Side-chain swaps in a minibinder against a Pseudomonas enzyme

The target is 2-methylisocitrate lyase and related enzyme, from Pseudomonas.

Target sequence: MKRNYQAAFIIPIGASKVLGDDGWEFDSVERLPEGTGGYLAERLNLEFMEEYTGIRRYVSNQINMSIFFDSANEIESIYFQAFDNGLAFLSEACKSEEVACHAEIFIPEKQDSSKETA

Starting binder, the first template: RSVREEILGRVLKWLIQVFDSAETIGEVKGVLENSYDEAVRRGMSPEEAKLYVLEMVRRNFLQ

The two are predicted to dock like this:
């Protein structure tokens, strides 16, 4: 049994939001700047955890961050699980000009097994 | 990238969004790979293999 958390995405401003069979997908004219993930990792004091094809992950005691890259290796979205007071730290970090000029926060509805309404 | 890598990457991306623990990804990766390889052995198309892998992950880790 795990701690309660709040899920949140950082996505390009105005990105379309579609929930498919394999999770949220975001389409946007411009992707997030290349340095966005590194900036957030530093600002939130996250440690690099692991990397897989198209995915780079960082963690702390209060926040898990996953950077999702598209097929052109540009950042499609950055996914967060915020525990305890982590959401407040995330919200504050996203008010910086480095993020706020390019990105918005999207709070996804919980993905339950089986349902296609979202 | 191969079709295998793309499909497993997409499934792992989804799993991260629905899974509530970061420390189990290593075990999940093995289930993903084994399930994909089993789907191919059964003659499934790439889309069928993706759905098969999604179902196996759901059975093993989410229910």
């Amino acid at each position: 049994m795990k701690r309660n958390y709040q899920a949140a995405f950082i996505i390009p401003i105005g990105a379309s939001k579609v929930l498919g069979d394999d999770g949220w997908e975001f389409d946007s004219v411009e992707r997030l700047p290349e340095g966005t993930g590194g900036y957030l990792a530093e600002r939130l004091n996250l440690e690099f955890m692991e990397e897989y094809t198209g995915i780079r992950r960082y963690v702390s005691n209060q926040i898990n961050m996953s950077i999702f890259f598209d097929s052109a290796n540009e950042i499609e979205s950055i996914y967060f699980q915020a525990f305890d007071n982590g959401l407040a730290f995330l919200s504050e970090a996203c008010k910086s000009e480095e993020v706020a000029c390019h990105a918005e926060i999207f709070i996804p509805e919980k993905q339950d097994s089986s349902k296609e309404t979202a | 990238r191969s079709v295998r890598e793309e499909i497993l990457g997409r499934v792992l991306k989804w799993l991260i969004q629905v899974f509530d623990s970061a420390e189990t990804i290593g075990e999940v990766k093995g289930v993903l790979e084994n399930s994909y390889d089993e789907a191919v052995r059964r003659g499934m198309s790439p889309e069928e293999a993706k759905l098969y892998v999604l179902e196996m992950v759901r059975r093993n880790f989410l229910q």

All structures here are computed, and the binding outcomes are judged from those modelled interfaces, not measured.

Round 1. What does R10K+L12R do? Both positions lie in the binder's first helix, where R10 forms salt bridges with target D22 and E25, and L12 rests against target Y52 and I55.

Prediction: The pair is strongly disfavored by the calculation. K10 still touches D22 but loses the salt bridges, and R12 keeps Y52 but loses I55. Lysine's shorter reach or a charge on a hydrophobic patch could each be responsible.

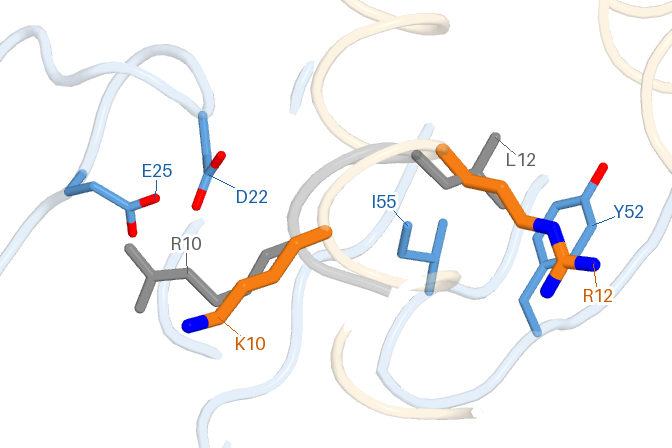
R10K+L12R near target D22, E25, Y52 and I55, with old side chains in gray, new ones in orange and target residues in blue. These views use one predicted model apiece and draw its polar contacts as dashes; the description keeps to bonds found in a majority of the models.

Round 2. How does Q17N+S21Q fare? Binder Q17, in helix 1, nestles against target F9, F68 and Y79 and hydrogen bonds with Y79, Q111 and the W24 backbone. Binder loop residue S21 has no steady partner.

Prediction: The variant is predicted to bind much more weakly, and it cannot be placed reliably on the target. Asparagine may be too short for glutamine's hydrogen bonds, though S21Q could also contribute.

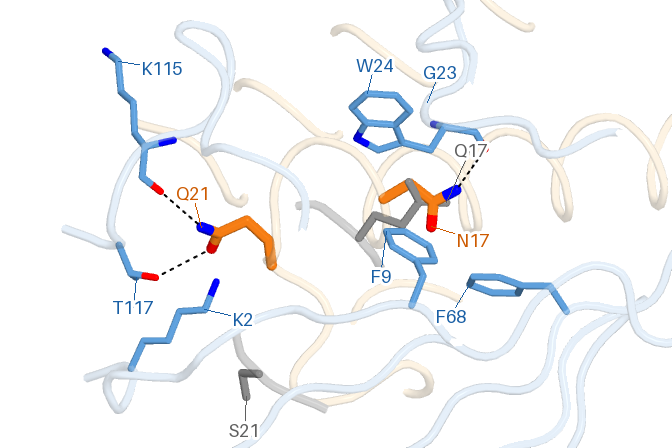
Q17N+S21Q with target residues including K2, F9, W24 and F68.

Round 3. What about R1T, at the binder's N-terminus, where arginine leans on target T53?

Prediction: Computed affinity is about the same, and the template stays. Threonine also touches T53, so this contact seems to need neither length nor positive charge.

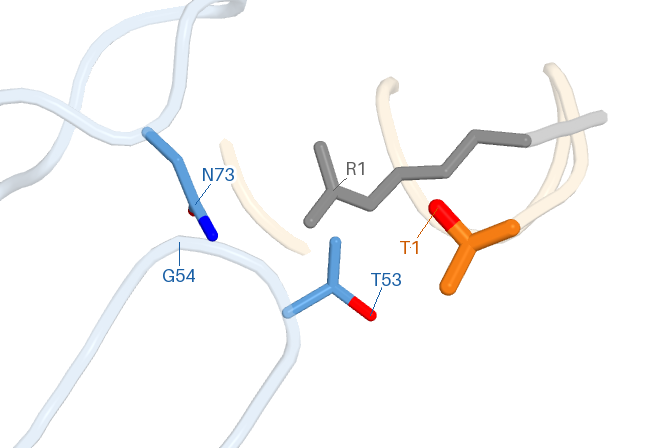
R1T with target T53, G54 and N73.

Round 4. What happens with K13E? In helix 1, binder K13 lies against target F68 and forms a salt bridge with target E76.

Prediction: Predicted affinity falls sharply. No dependable bound arrangement emerges, but the likely cause is that glutamate turns an attraction to E76 into a repulsion.

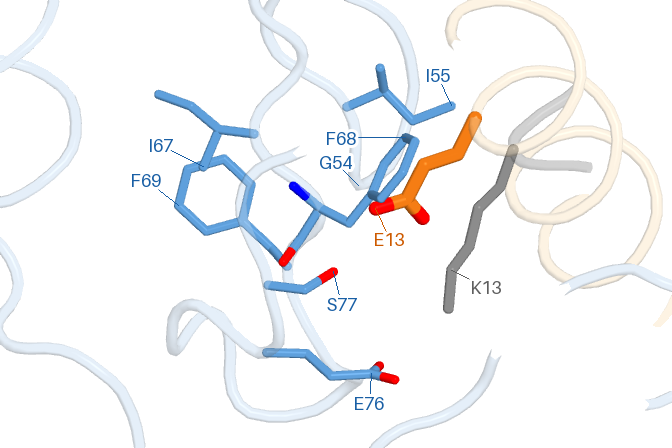
K13E laid onto the template's pose, with target residues including I55, F68 and E76.

Round 5. Does I7V matter? Binder I7 belongs to helix 1 and makes no lasting contact with the target.

Prediction: The calculation sees little difference, and the swap is set aside. Valine has no steady partner either, which probably explains why losing a methyl group is tolerated.

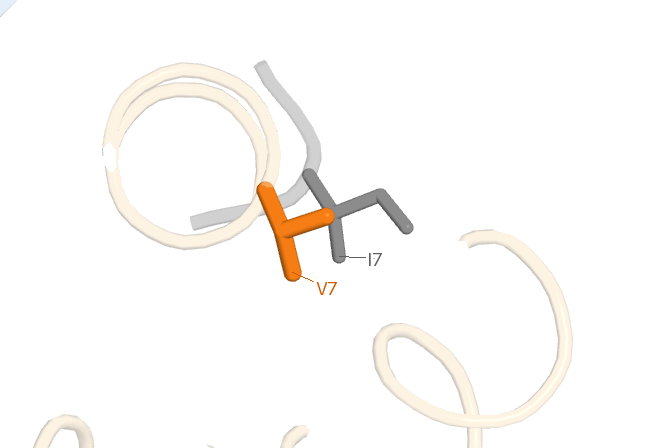
I7V, with no target residue close enough to draw.

Round 6. What comes of K50R, in helix 3, where the binder's lysine forms a salt bridge with target D22?

Prediction: Expected affinity holds level, so K50 stays. Arginine bridges to both D21 and D22 of the target, but the added pairing brings no evident gain.

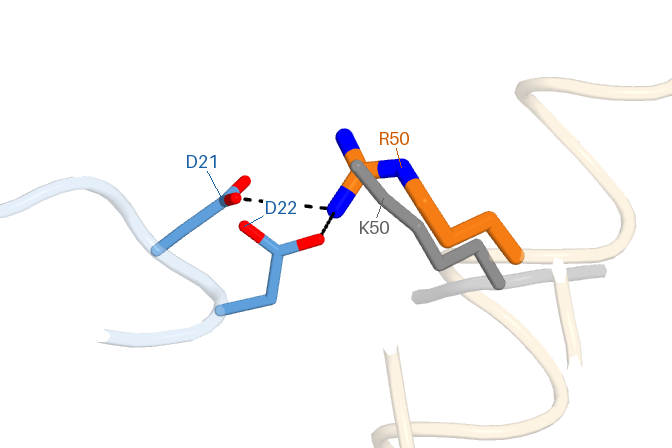
K50R with target D21 and D22.

Round 7. How about I16R+K50A? Binder I16, in helix 1, sits among target I55, R57, F68 and Y79, while binder K50 pairs with target D22.

Prediction: These swaps are expected to reduce affinity greatly, and the binder's placement becomes uncertain. Arginine plausibly fits badly in a largely hydrophobic pocket beside the positive R57. Alanine also cannot form a salt bridge, and the two effects cannot be separated.

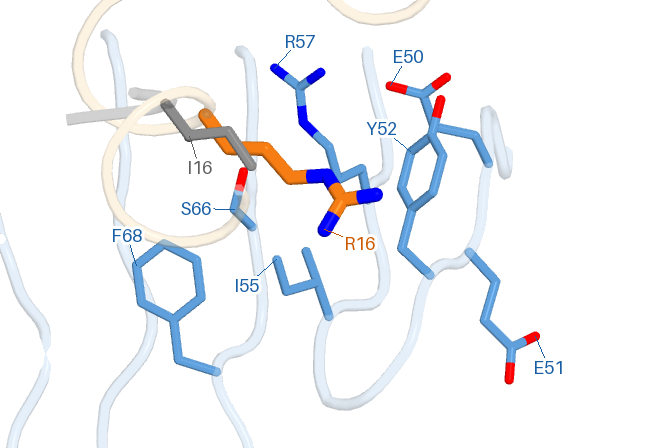
I16R laid onto the template's pose, with target residues including Y52, I55, R57 and F68.

Round 8. What if K50H puts histidine in place of the binder lysine that pairs with target D22?

Prediction: The variant is predicted to bind about as tightly as the template, which is retained. A hydrogen bond to D22 replaces the salt bridge, suggesting that a polar partner is enough here.

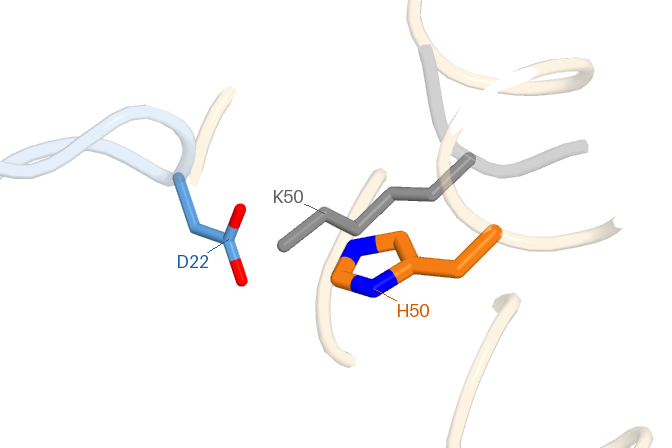
K50H with target D22.

Round 9. How does L12Y play out, with a ring replacing the binder leucine that meets target Y52 and I55?

Prediction: Predicted affinity barely moves, and L12 remains. Tyrosine keeps both contacts and hydrogen bonds to target E50, while helix 3 settles against target D21 and D22. The site apparently has room for a larger uncharged side chain.

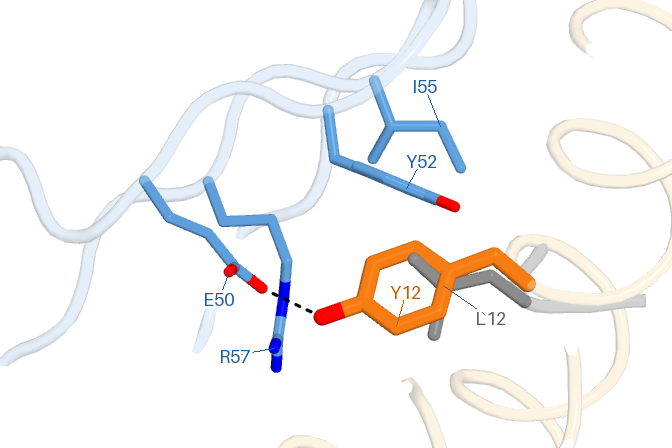
L12Y with target E50, Y52, I55 and R57.

Round 10. What does L54K do in helix 3, where the binder's leucine only grazes target D21?

Prediction: Predicted affinity rises sharply, and this variant becomes the template. K54 hydrogen bonds to the D21 backbone and forms a salt bridge with target D22. A flexible, positive side chain probably suits this acidic loop far better than leucine. Elsewhere, binder E33 gains a hydrogen bond to target Y52, and the binder's Q17 backbone loses its bond to target Y79.

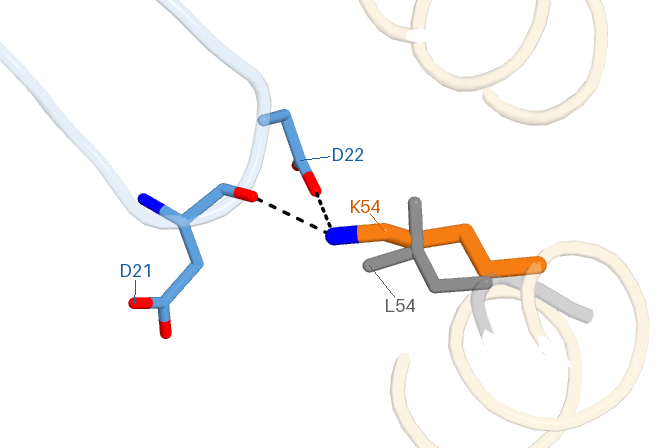
L54K with target D21 and D22.

Round 11. What follows from Q17Y? Binder Q17 now touches target F9, G23 and Y79, and hydrogen bonds to target Q111 and the W24 backbone.

Prediction: The swap is disfavored by the calculation. Tyrosine keeps the W24 bond and adds packing against target W24 and F68, but loses the bond to Q111. With asparagine also part of a disfavored pair, glutamine's particular length and polarity may be what fits.

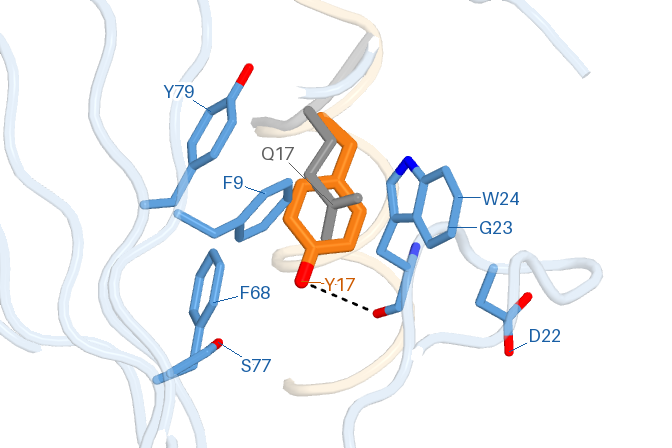
Q17Y with target residues including F9, G23, W24, F68 and Y79.

Round 12. How does G9A+F19A fare? Binder G9, in helix 1, brushes target T53 and I55, and F19, in the following loop, just reaches target Q81.

Prediction: The pair is predicted to bind more tightly, and both swaps join the template. A9 rests on T53, A19 skims target Y5 and Q81, and binder R10 adds packing against target D22. Alanine may steady the helix better than glycine, or the loop may benefit from shedding a bulky ring. Neither swap is tested alone.

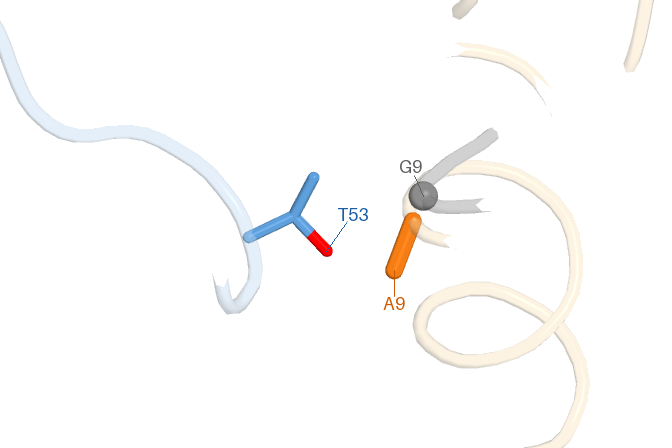
G9A with target T53.

Round 13. What about L8Y, where the binder's helix 1 leucine lightly touches target Y52 and T53?

Prediction: This swap is expected to reduce affinity. The new ring lies against Y52, but binder E33 loses its hydrogen bond to that residue. The added bulk may disturb an arrangement worth more than the new contact.

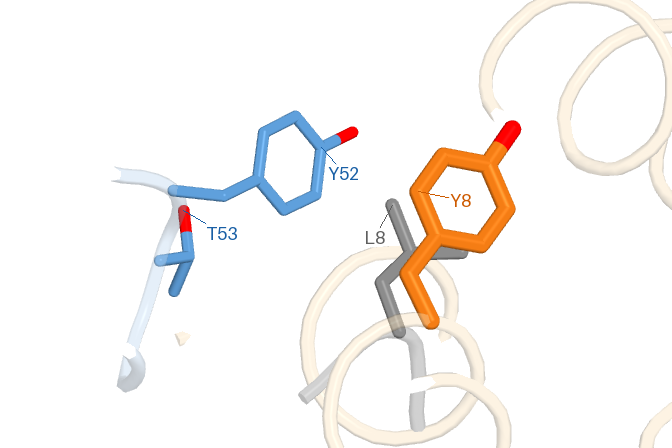
L8Y with target Y52 and T53.

Round 14. What happens with R1D? In this template, binder R1 makes only glancing contact with target G54, F69, D70 and S71.

Prediction: Predicted affinity falls. D1 finds no steady partner, although binder E5 gains a hydrogen bond to target T53. Since threonine is tolerated in round 3, a negative charge near D70 is a likelier cause than the loss of arginine.

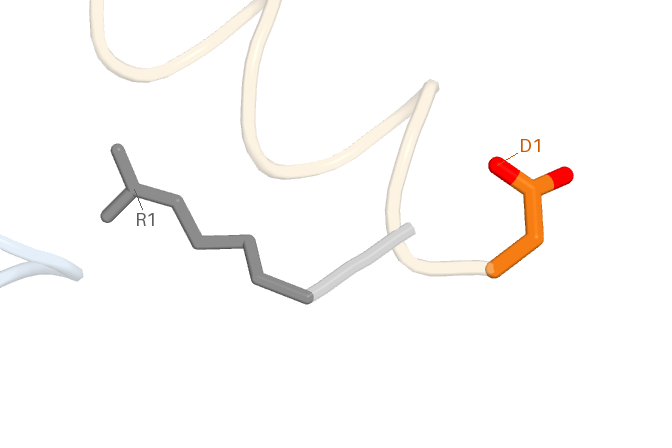
R1D with the old binder laid onto the new pose and no target residue close enough to draw.

Round 15. Where does I16D+A19Q lead? Binder I16 fills the pocket of target I55, R57, F68 and Y79, and binder A19 sits at the fringe of target Y5 and Q81.

Prediction: The variant is predicted to bind more weakly. D16 forms a salt bridge with R57 and a hydrogen bond with target S66 but loses I55. The backbones of D16 and Q19 bond to Q81 and Y5, respectively. These bonds may not repay the cost of stripping water from aspartate, though A19Q's share is unknown.

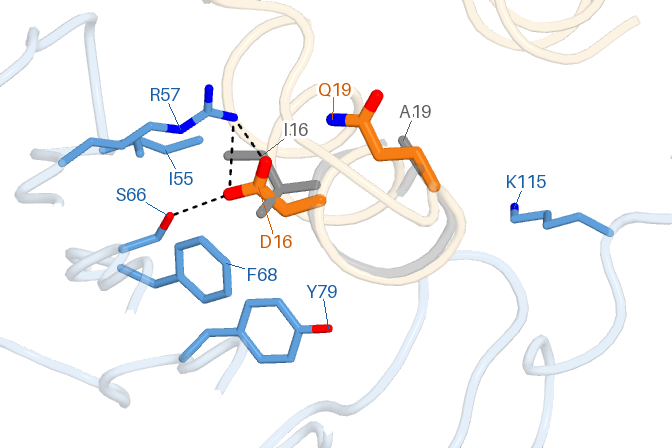
I16D+A19Q with target residues including I55, R57, S66, F68 and Y79.

Round 16. What comes of L12K+S21Q? Binder L12 lies against target Y52 and I55, while binder S21 scarcely reaches target Q81.

Prediction: The calculation strongly disfavors the pair. K12 keeps leucine's partners and adds a salt bridge to target E50, Q21 grazes target M1 and K2, and binder E33 loses its bond to Y52. Charge at position 12 may be costly, but S21Q also appears in an earlier disfavored pair, so either could be responsible.

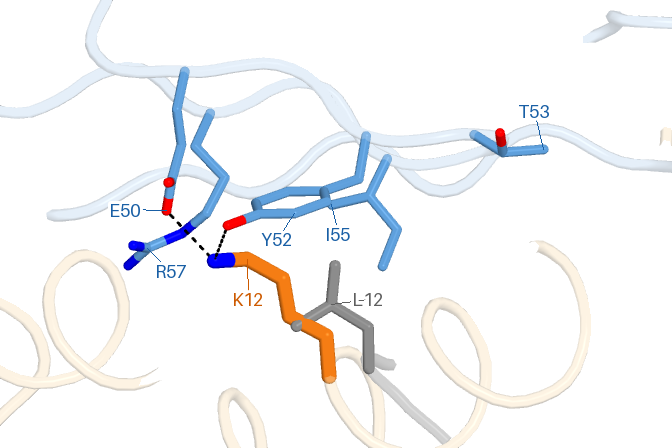
L12K with target E50, Y52, T53, I55 and R57.

Round 17. What does E23I do in the binder loop before helix 2, where glutamate has only a faint contact with target R57?

Prediction: The swap is expected to enhance affinity, and it enters the template. The I23 backbone hydrogen bonds to R57, while binder S21 gains contact with target Y5 and a backbone hydrogen bond to target N64. The benefit may therefore come from how the loop sits more than from isoleucine's own packing.

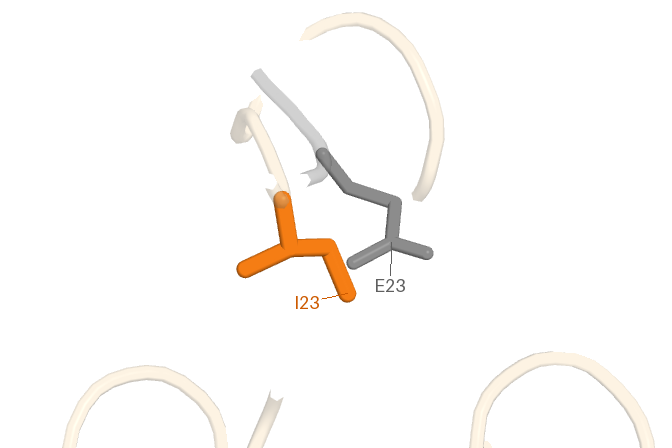
E23I, with no target residue close enough to draw.

Round 18. How does D20K fare in the same loop, where the binder's aspartate rests against target K2?

Prediction: Predicted affinity falls, and the template stands. K20 forms a salt bridge with target D112, but binder S21 loses its contacts with target Y5 and N64, and binder R1 loses a bond to the target's F69 backbone. A positive charge near K2 may shift the loop.

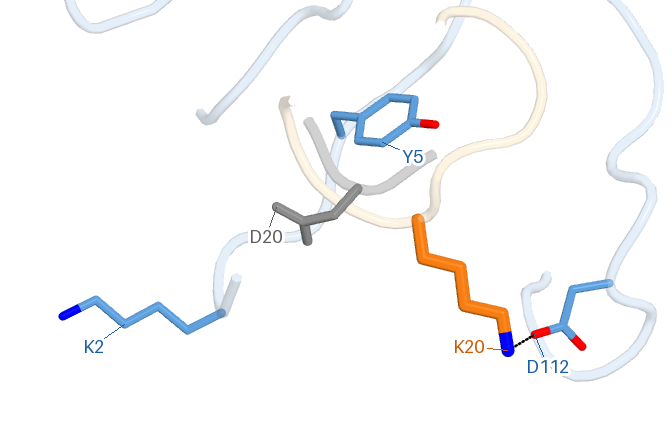
D20K with target K2, Y5 and D112.

The best design in the series is the round 17 template, G9A+F19A+E23I+L54K, which is predicted to bind much more tightly than the start.

Final sequence: RSVREEILARVLKWLIQVADSAITIGEVKGVLENSYDEAVRRGMSPEEAKLYVKEMVRRNFLQ

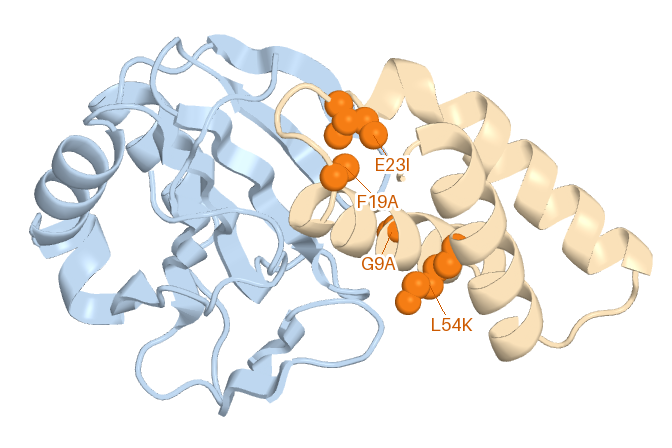
The final complex, with the target in pale blue, the binder in pale orange and side chains that differ from the start as orange spheres.

The predictions favor a binder whose first helix combines hydrophobic packing with well-placed polar groups. That means leucine or tyrosine at position 12 against target Y52 and I55, and isoleucine at 16 in the pocket by target F68 and Y79. It also means glutamine at 17 reaching the target's W24 backbone and lysine at 13 facing target E76. In the final model, binder I25, K29, L32 and E33 also gather around target Y52, though none is varied here.

Opposite the target's acidic D21 and D22, the calculation favors positive or hydrogen-bonding side chains. Lysine at binder position 54 gives the largest predicted gain, lysine, arginine or histidine serves at 50, and R10 is retained. Alanines at 9 and 19 are favored together, and isoleucine is preferred to glutamate at 23.

The predictions argue against acids at binder positions 1 and 13, tyrosine at 8 and 17, and lysine at 20. Charges at 12 and 16 and glutamine at 21 also look risky, although that evidence comes only from paired swaps. A new salt bridge is not enough reason to keep a swap, since several variants gain one while their predicted affinity stays level or falls.